Fitting a nanobody to bacterial ribosomal protein bL17

The site on bL17, a protein of the bacterial large ribosomal subunit, posed a mixed chemical problem. Its strands carried isoleucine and leucine side chains, which favor burial, among arginines and lysines, which need water or polar partners. A binder had to cover the first kind without stranding the second.

Target sequence: MRKRRKTVKLQRDAAHRRSLLANLTCSLIEHGRIRTTLAKAKALRPVAERMVTLGKRGDLHARRQAVAFLRQKDVVKALFEDIAPAAAERVGGYCRIIKLGARQSDSAPMALIEWVDAPVTAEATEVAEVVEA

Starting nanobody: QVQLQESGGGLVQPGGSLRLSCAASGRTFSTELWSWFRQAPGKEREFVAVAAGPGGSTFYADSVQGRFTVSRDDAKNTVYLQMNSLKPEDTAVYYCAIDLDPTGDDDPYYWGQGTQVTVSS

All structures and outcomes described here were computed rather than measured. Residues are numbered sequentially along each chain, not by an antibody scheme.

In the starting model, the binder's Leu33, Phe47, Val50 and Phe59 covered the target's Ile98, Leu100 and Leu112. Binder Asp62, Asp105 and Asp107 formed salt bridges with target Arg35, Lys42 and Lys99, respectively. Each mutant was made from the current lead, the best nanobody up to that point.

The way I read the prediction, G53S/P102L was a non-event for binding. In the binder's CDR3 loop, Leu102 lay against target Arg96 and kept proline's backbone hydrogen bond to target Ile97, while Ser53 gave up only a glancing contact. With the interactions essentially preserved, the starting design remained the current lead.

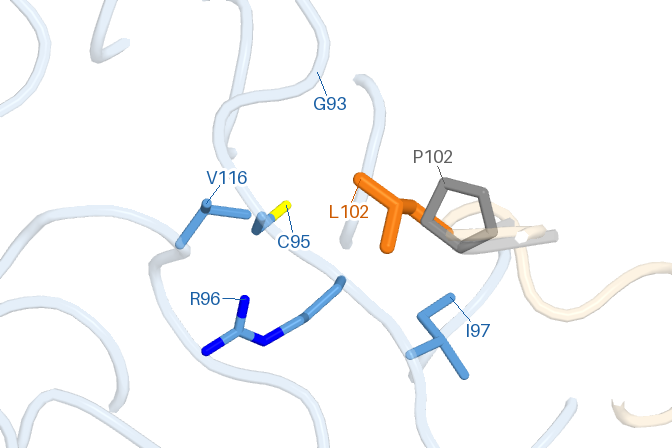
P102L is shown near target Arg96 and Ile97, with the old side chain gray, the new one orange and target residues blue. Throughout, dashed lines are the polar contacts of just the one model drawn; a bond that most other predictions lack is treated as absent in the text.

Predicted binding under P54L/P102F was severely impaired. Binder Pro54 had made no steady contact, whereas Pro102 had rested on target Arg96. A bulky ring may have fitted poorly there, but the mutant could not be placed reliably, so neither mutation could be singled out.

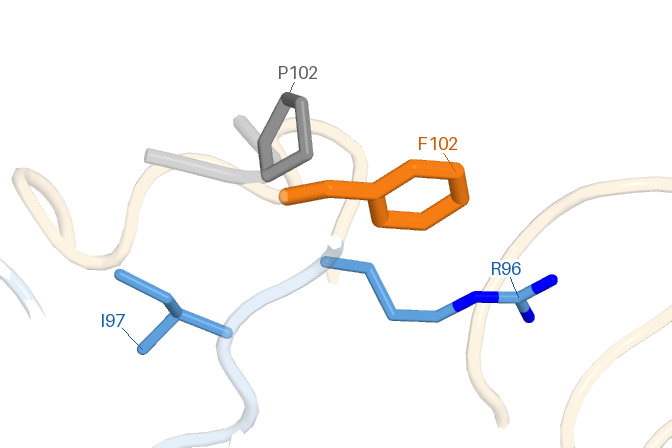
P102F is shown with target Arg96 and Ile97.

In the computational screen, G53P/T103Y was predicted to weaken binding. Binder Gly53 had grazed target Arg96, and Thr103 had leaned on target Arg45. Proline restricts a backbone and tyrosine needs room, but without a trustworthy pose these explanations stayed speculative.

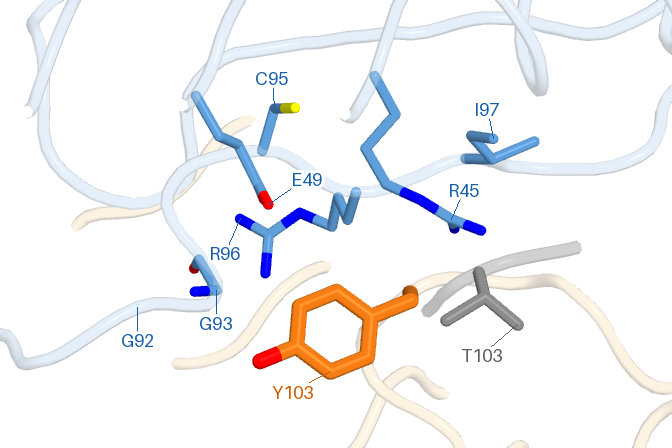
T103Y is shown with target Arg45, Glu49 and Arg96.

G53D/G55R/S57R appeared beneficial to modelled binding and became the current lead. In the binder's CDR2, Asp53 formed a salt bridge with target Arg96, while Arg55 found no steady partner. Arg57 traded serine's hydrogen bond to target Glu114 for bonds to the target backbone at Trp115, Val116 and Ala118, and touched Val120. Together these gains plausibly outweighed bringing its positive charge near target Arg96.

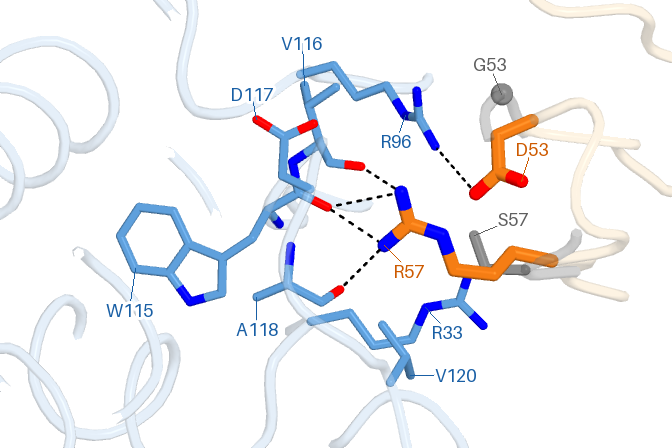
S57R and G53D are shown with target Arg96, Trp115, Val116 and Ala118.

Y109Q was evaluated for its effect on binding, and the computed call was favorable, so it was carried forward. Neither tyrosine nor glutamine at this CDR3 position touched the target steadily, leaving the gain unexplained by contacts.

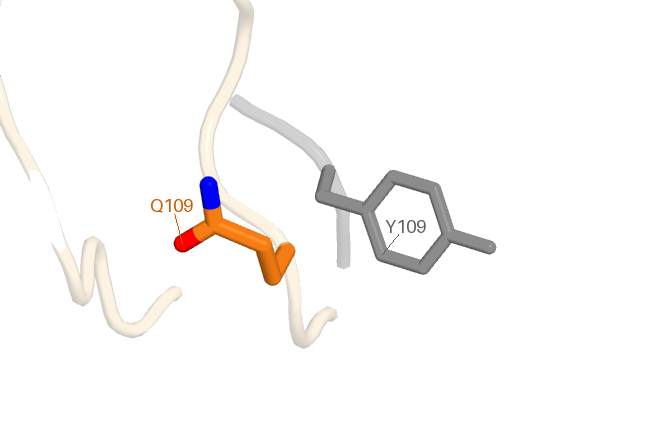
Y109Q is shown, with no target residue close enough to draw.

Under T31Q/T58D/F59I, the interface was predicted to become much weaker. Binder Phe59 had spanned target Arg33, Arg35, Leu100, Leu112 and Val127, whereas isoleucine reached only Arg33 and Leu112. Binder Asp58 lost threonine's backbone hydrogen bond to target Arg33, and position 31 in CDR1 stayed marginal. Losing the broad aromatic surface was a likely cause, although it was not tested alone.

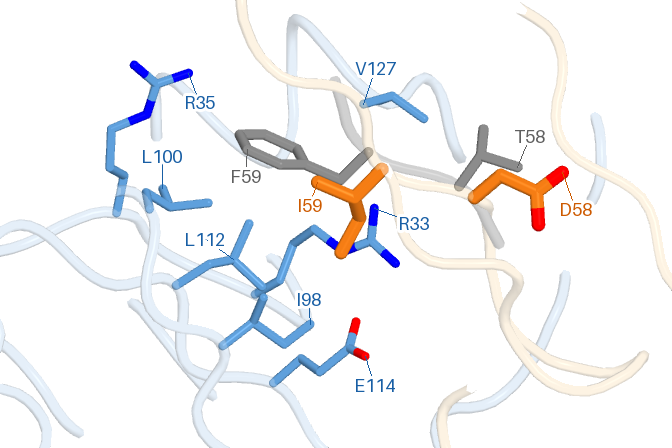
F59I and T58D are shown with target Arg33, Arg35, Leu100 and Leu112.

As I read the model, P102R was a large loss for binding. The binder's new arginine kept proline's packing on target Arg96 and its backbone bond to Ile97, but put positive charge beside target Arg90 and Arg96. Since uncharged leucine had been tolerated here earlier, repulsion was a reasonable inference.

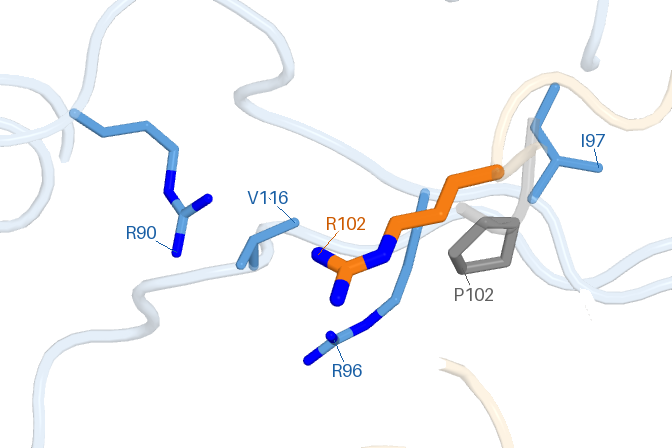
P102R is shown with target Arg90, Arg96 and Ile97.

Predicted binding under A52S/D99L was improved, and this mutant became the current lead. Where alanine had only brushed the target, binder Ser52 made a backbone hydrogen bond with target Arg96 and a hydrogen bond to Glu114. In CDR3, Leu99 settled against target Arg96, replacing an aspartate with no steady contact. The pose also shifted, creating salt bridges from binder Arg57 to target Glu114 and from binder Asp106 to target Arg45, while binder Pro102 lost its backbone bond to target Ile97. The benefit may have come from this whole rearrangement.

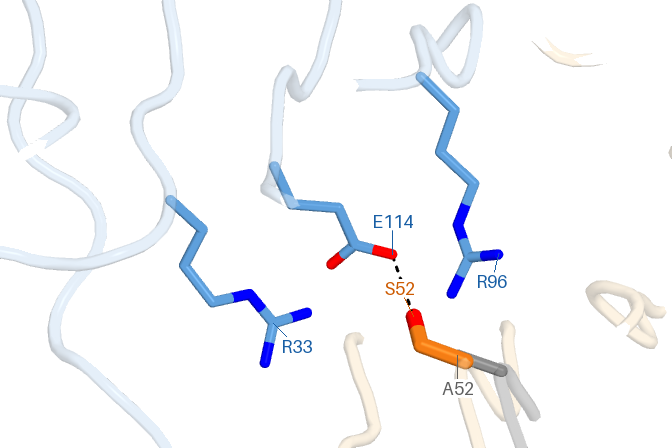
A52S is shown with target Arg33, Arg96 and Glu114.

In the screen, L99D/P102S/Q109F was predicted to weaken binding. Binder Asp99 lost leucine's contact with target Arg96, and Phe109 found no steady partner. The pose moved again, with binder Ser102 recovering the backbone bond to target Ile97 while binder Asp106 lost its bridge to target Arg45. This looked like a partial undoing of the previous rearrangement, although removing Gln109 could also have mattered.

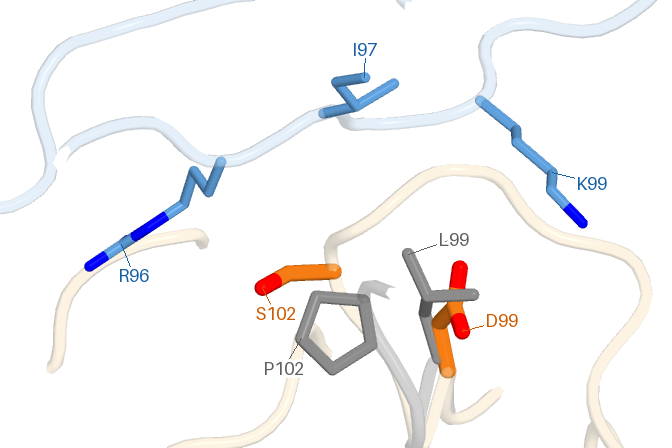
P102S and L99D are shown near target Arg96, Ile97 and Lys99, with the old binder laid onto the new pose.

R57Y/D106I/D107Y appeared highly detrimental to predicted binding. It removed the binder charges that had paired with target Glu114, Arg45 and Lys99, respectively. Uncharged replacements cannot make those salt bridges, which probably contributed, but no dependable pose emerged to show what they did instead.

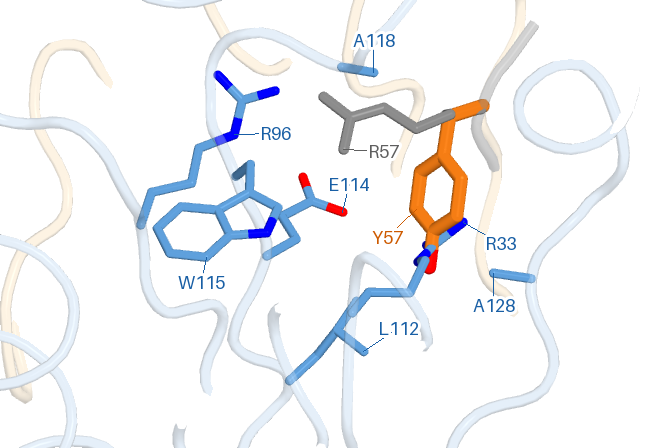
R57Y is shown near target Arg96, Glu114 and Trp115, with the mutant laid onto the earlier design's pose.

L33I/S52P/R57I was evaluated next, and the computed call was strongly unfavorable. Binder Leu33 had covered target Arg96 and Ile98, while binder Ser52 and Arg57 had both engaged target Glu114. Proline and isoleucine side chains cannot donate hydrogen bonds, suggesting a broken polar network, though the mutant's placement was too uncertain to confirm it.

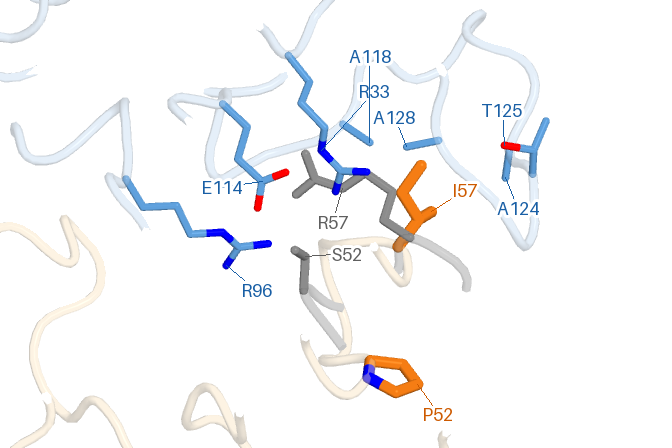
R57I and S52P are shown with target Arg33, Arg96 and Glu114.

Under P54G, the modelled interface became neither appreciably stronger nor weaker. Neither residue at this CDR2 position held a steady target contact, and the current lead kept its proline.

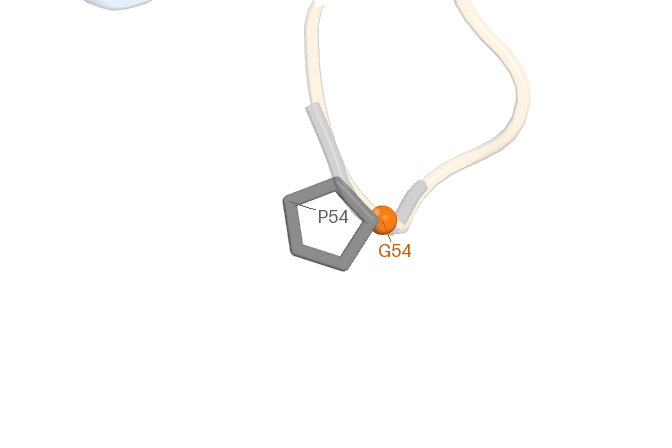
P54G is shown, with no target residue near enough to draw.

On my reading of the prediction, T31D/L33P/W34M was a gain for binding, and it became the current lead. In CDR1, Asp31 turned a faint contact with target Arg96 into a backbone hydrogen bond, and Pro33 preserved leucine's packing against target Arg96 and Ile98. Binder Met34, like tryptophan, had no steady target contact. Binder Asp101 gained a salt bridge with target Arg96 as binder Leu99 and Pro102 stopped packing there. More polar surroundings may have suited that arginine, but no single mutation could be credited.

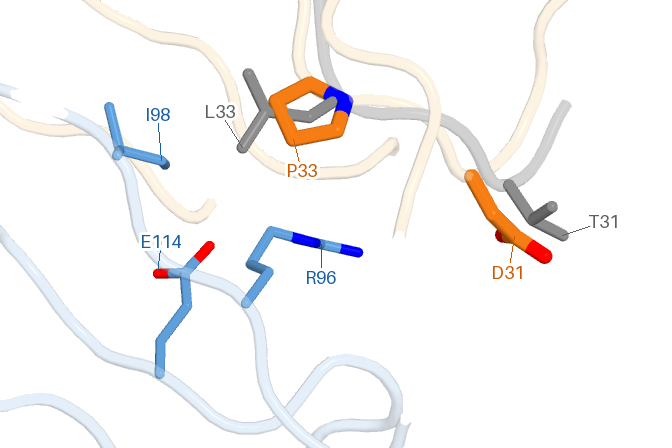
L33P and T31D are shown with target Arg96, Ile98 and Glu114.

Predicted binding under L99Y was preserved. Binder Tyr99 rested on target Ile98, which leucine had only skimmed, but the bridge from binder Asp101 to target Arg96 disappeared. These effects may have cancelled, and leucine stayed.

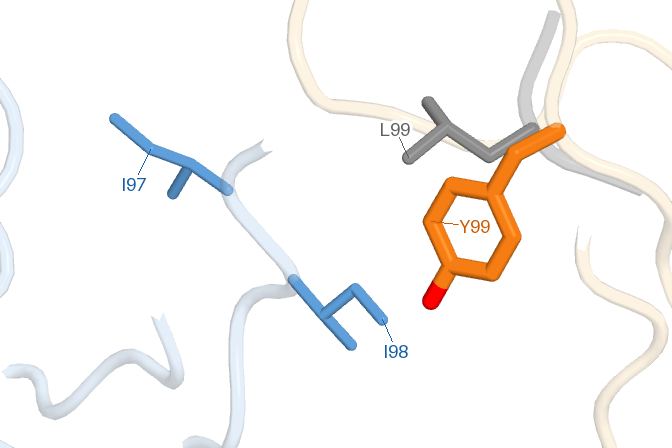
L99Y is shown with target Ile97 and Ile98.

In the screen, P33T/S52R/D105E was predicted to weaken binding greatly. Binder Thr33 hydrogen-bonded to target Arg96 but gave up proline's packing, and binder Glu105 lost aspartate's backbone bond to target Lys99. Binder Arg52 reached target Glu114 and the nearby backbone, yet placed another positive charge near target Arg96. Repulsion and lost packing plausibly outweighed the new bonds.

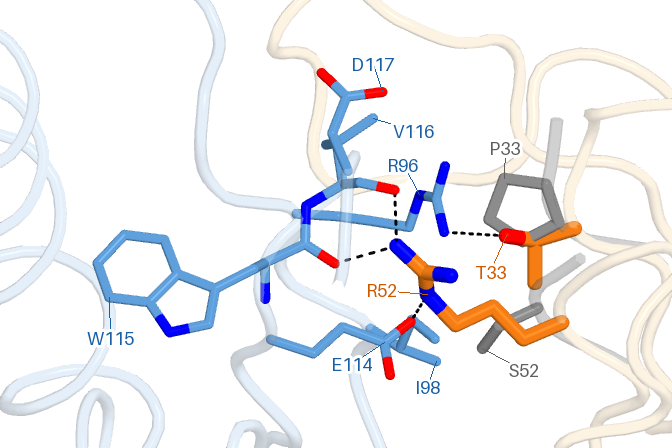
S52R and P33T are shown with target Arg96, Ile98 and Glu114.

S52R/R57S/P102D appeared very detrimental to modelled binding. Binder Arg52 took over Arg57's bonds to target Glu114, Trp115 and Val116, still close to Arg96, while binder Ser57 bonded to target Arg33. Binder Asp102 lost proline's slight contact with target Gly93, and Asp105 lost its backbone bond to target Lys99. Moving the arginine may have been a poor exchange, although P102D confounded that reading.

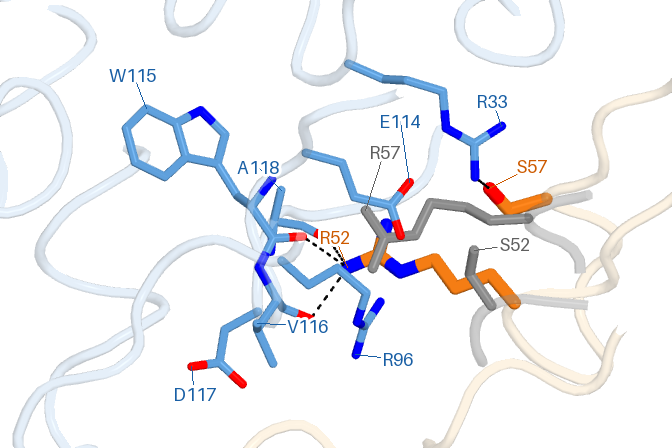
S52R and R57S are shown with target Arg33, Arg96 and Glu114.

The best design overall was T31D/L33P/W34M/A52S/G53D/G55R/S57R/D99L/Y109Q. It was predicted to bind far better than the starting nanobody, with a confidently modelled interface.

Final sequence: QVQLQESGGGLVQPGGSLRLSCAASGRTFSDEPMSWFRQAPGKEREFVAVASDPRGRTFYADSVQGRFTVSRDDAKNTVYLQMNSLKPEDTAVYYCAILLDPTGDDDPQYWGQGTQVTVSS

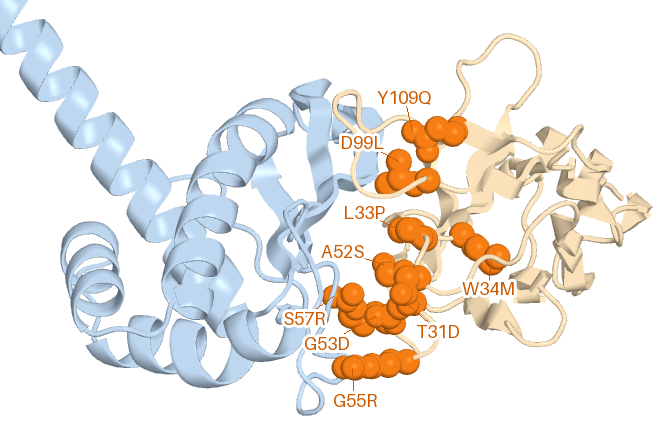
The final complex is shown with the target pale blue, the binder pale orange and side chains that differ from the start as orange spheres.

The predictions favored a nonpolar cover over target Ile98, Leu100 and Leu112, supplied by binder Pro33, Phe47, Val50 and the broad ring of Phe59. Around it, they favored aspartates at binder positions 62, 101, 106 and 107, facing target Arg35, Arg96, Arg45 and Lys99, respectively. Binder Asp31 added a backbone bond to target Arg96, whereas the earlier bridge from binder Asp53 did not persist. In CDR2, the preferred pairing was a small polar serine at 52 with a long arginine at 57, both engaging target Glu114 and the arginine also bonding to the adjacent backbone.

The clearest thing to avoid was positive charge at binder position 102, beside target Arg90 and Arg96. Combined mutations also argued, less directly, against arginine or proline at 52, a smaller side chain at 59, and stripping the charges from 57, 106 and 107. On this basic surface, the models accommodated arginine at binder position 57, but similar bonds made from position 52 were not enough to preserve predicted binding.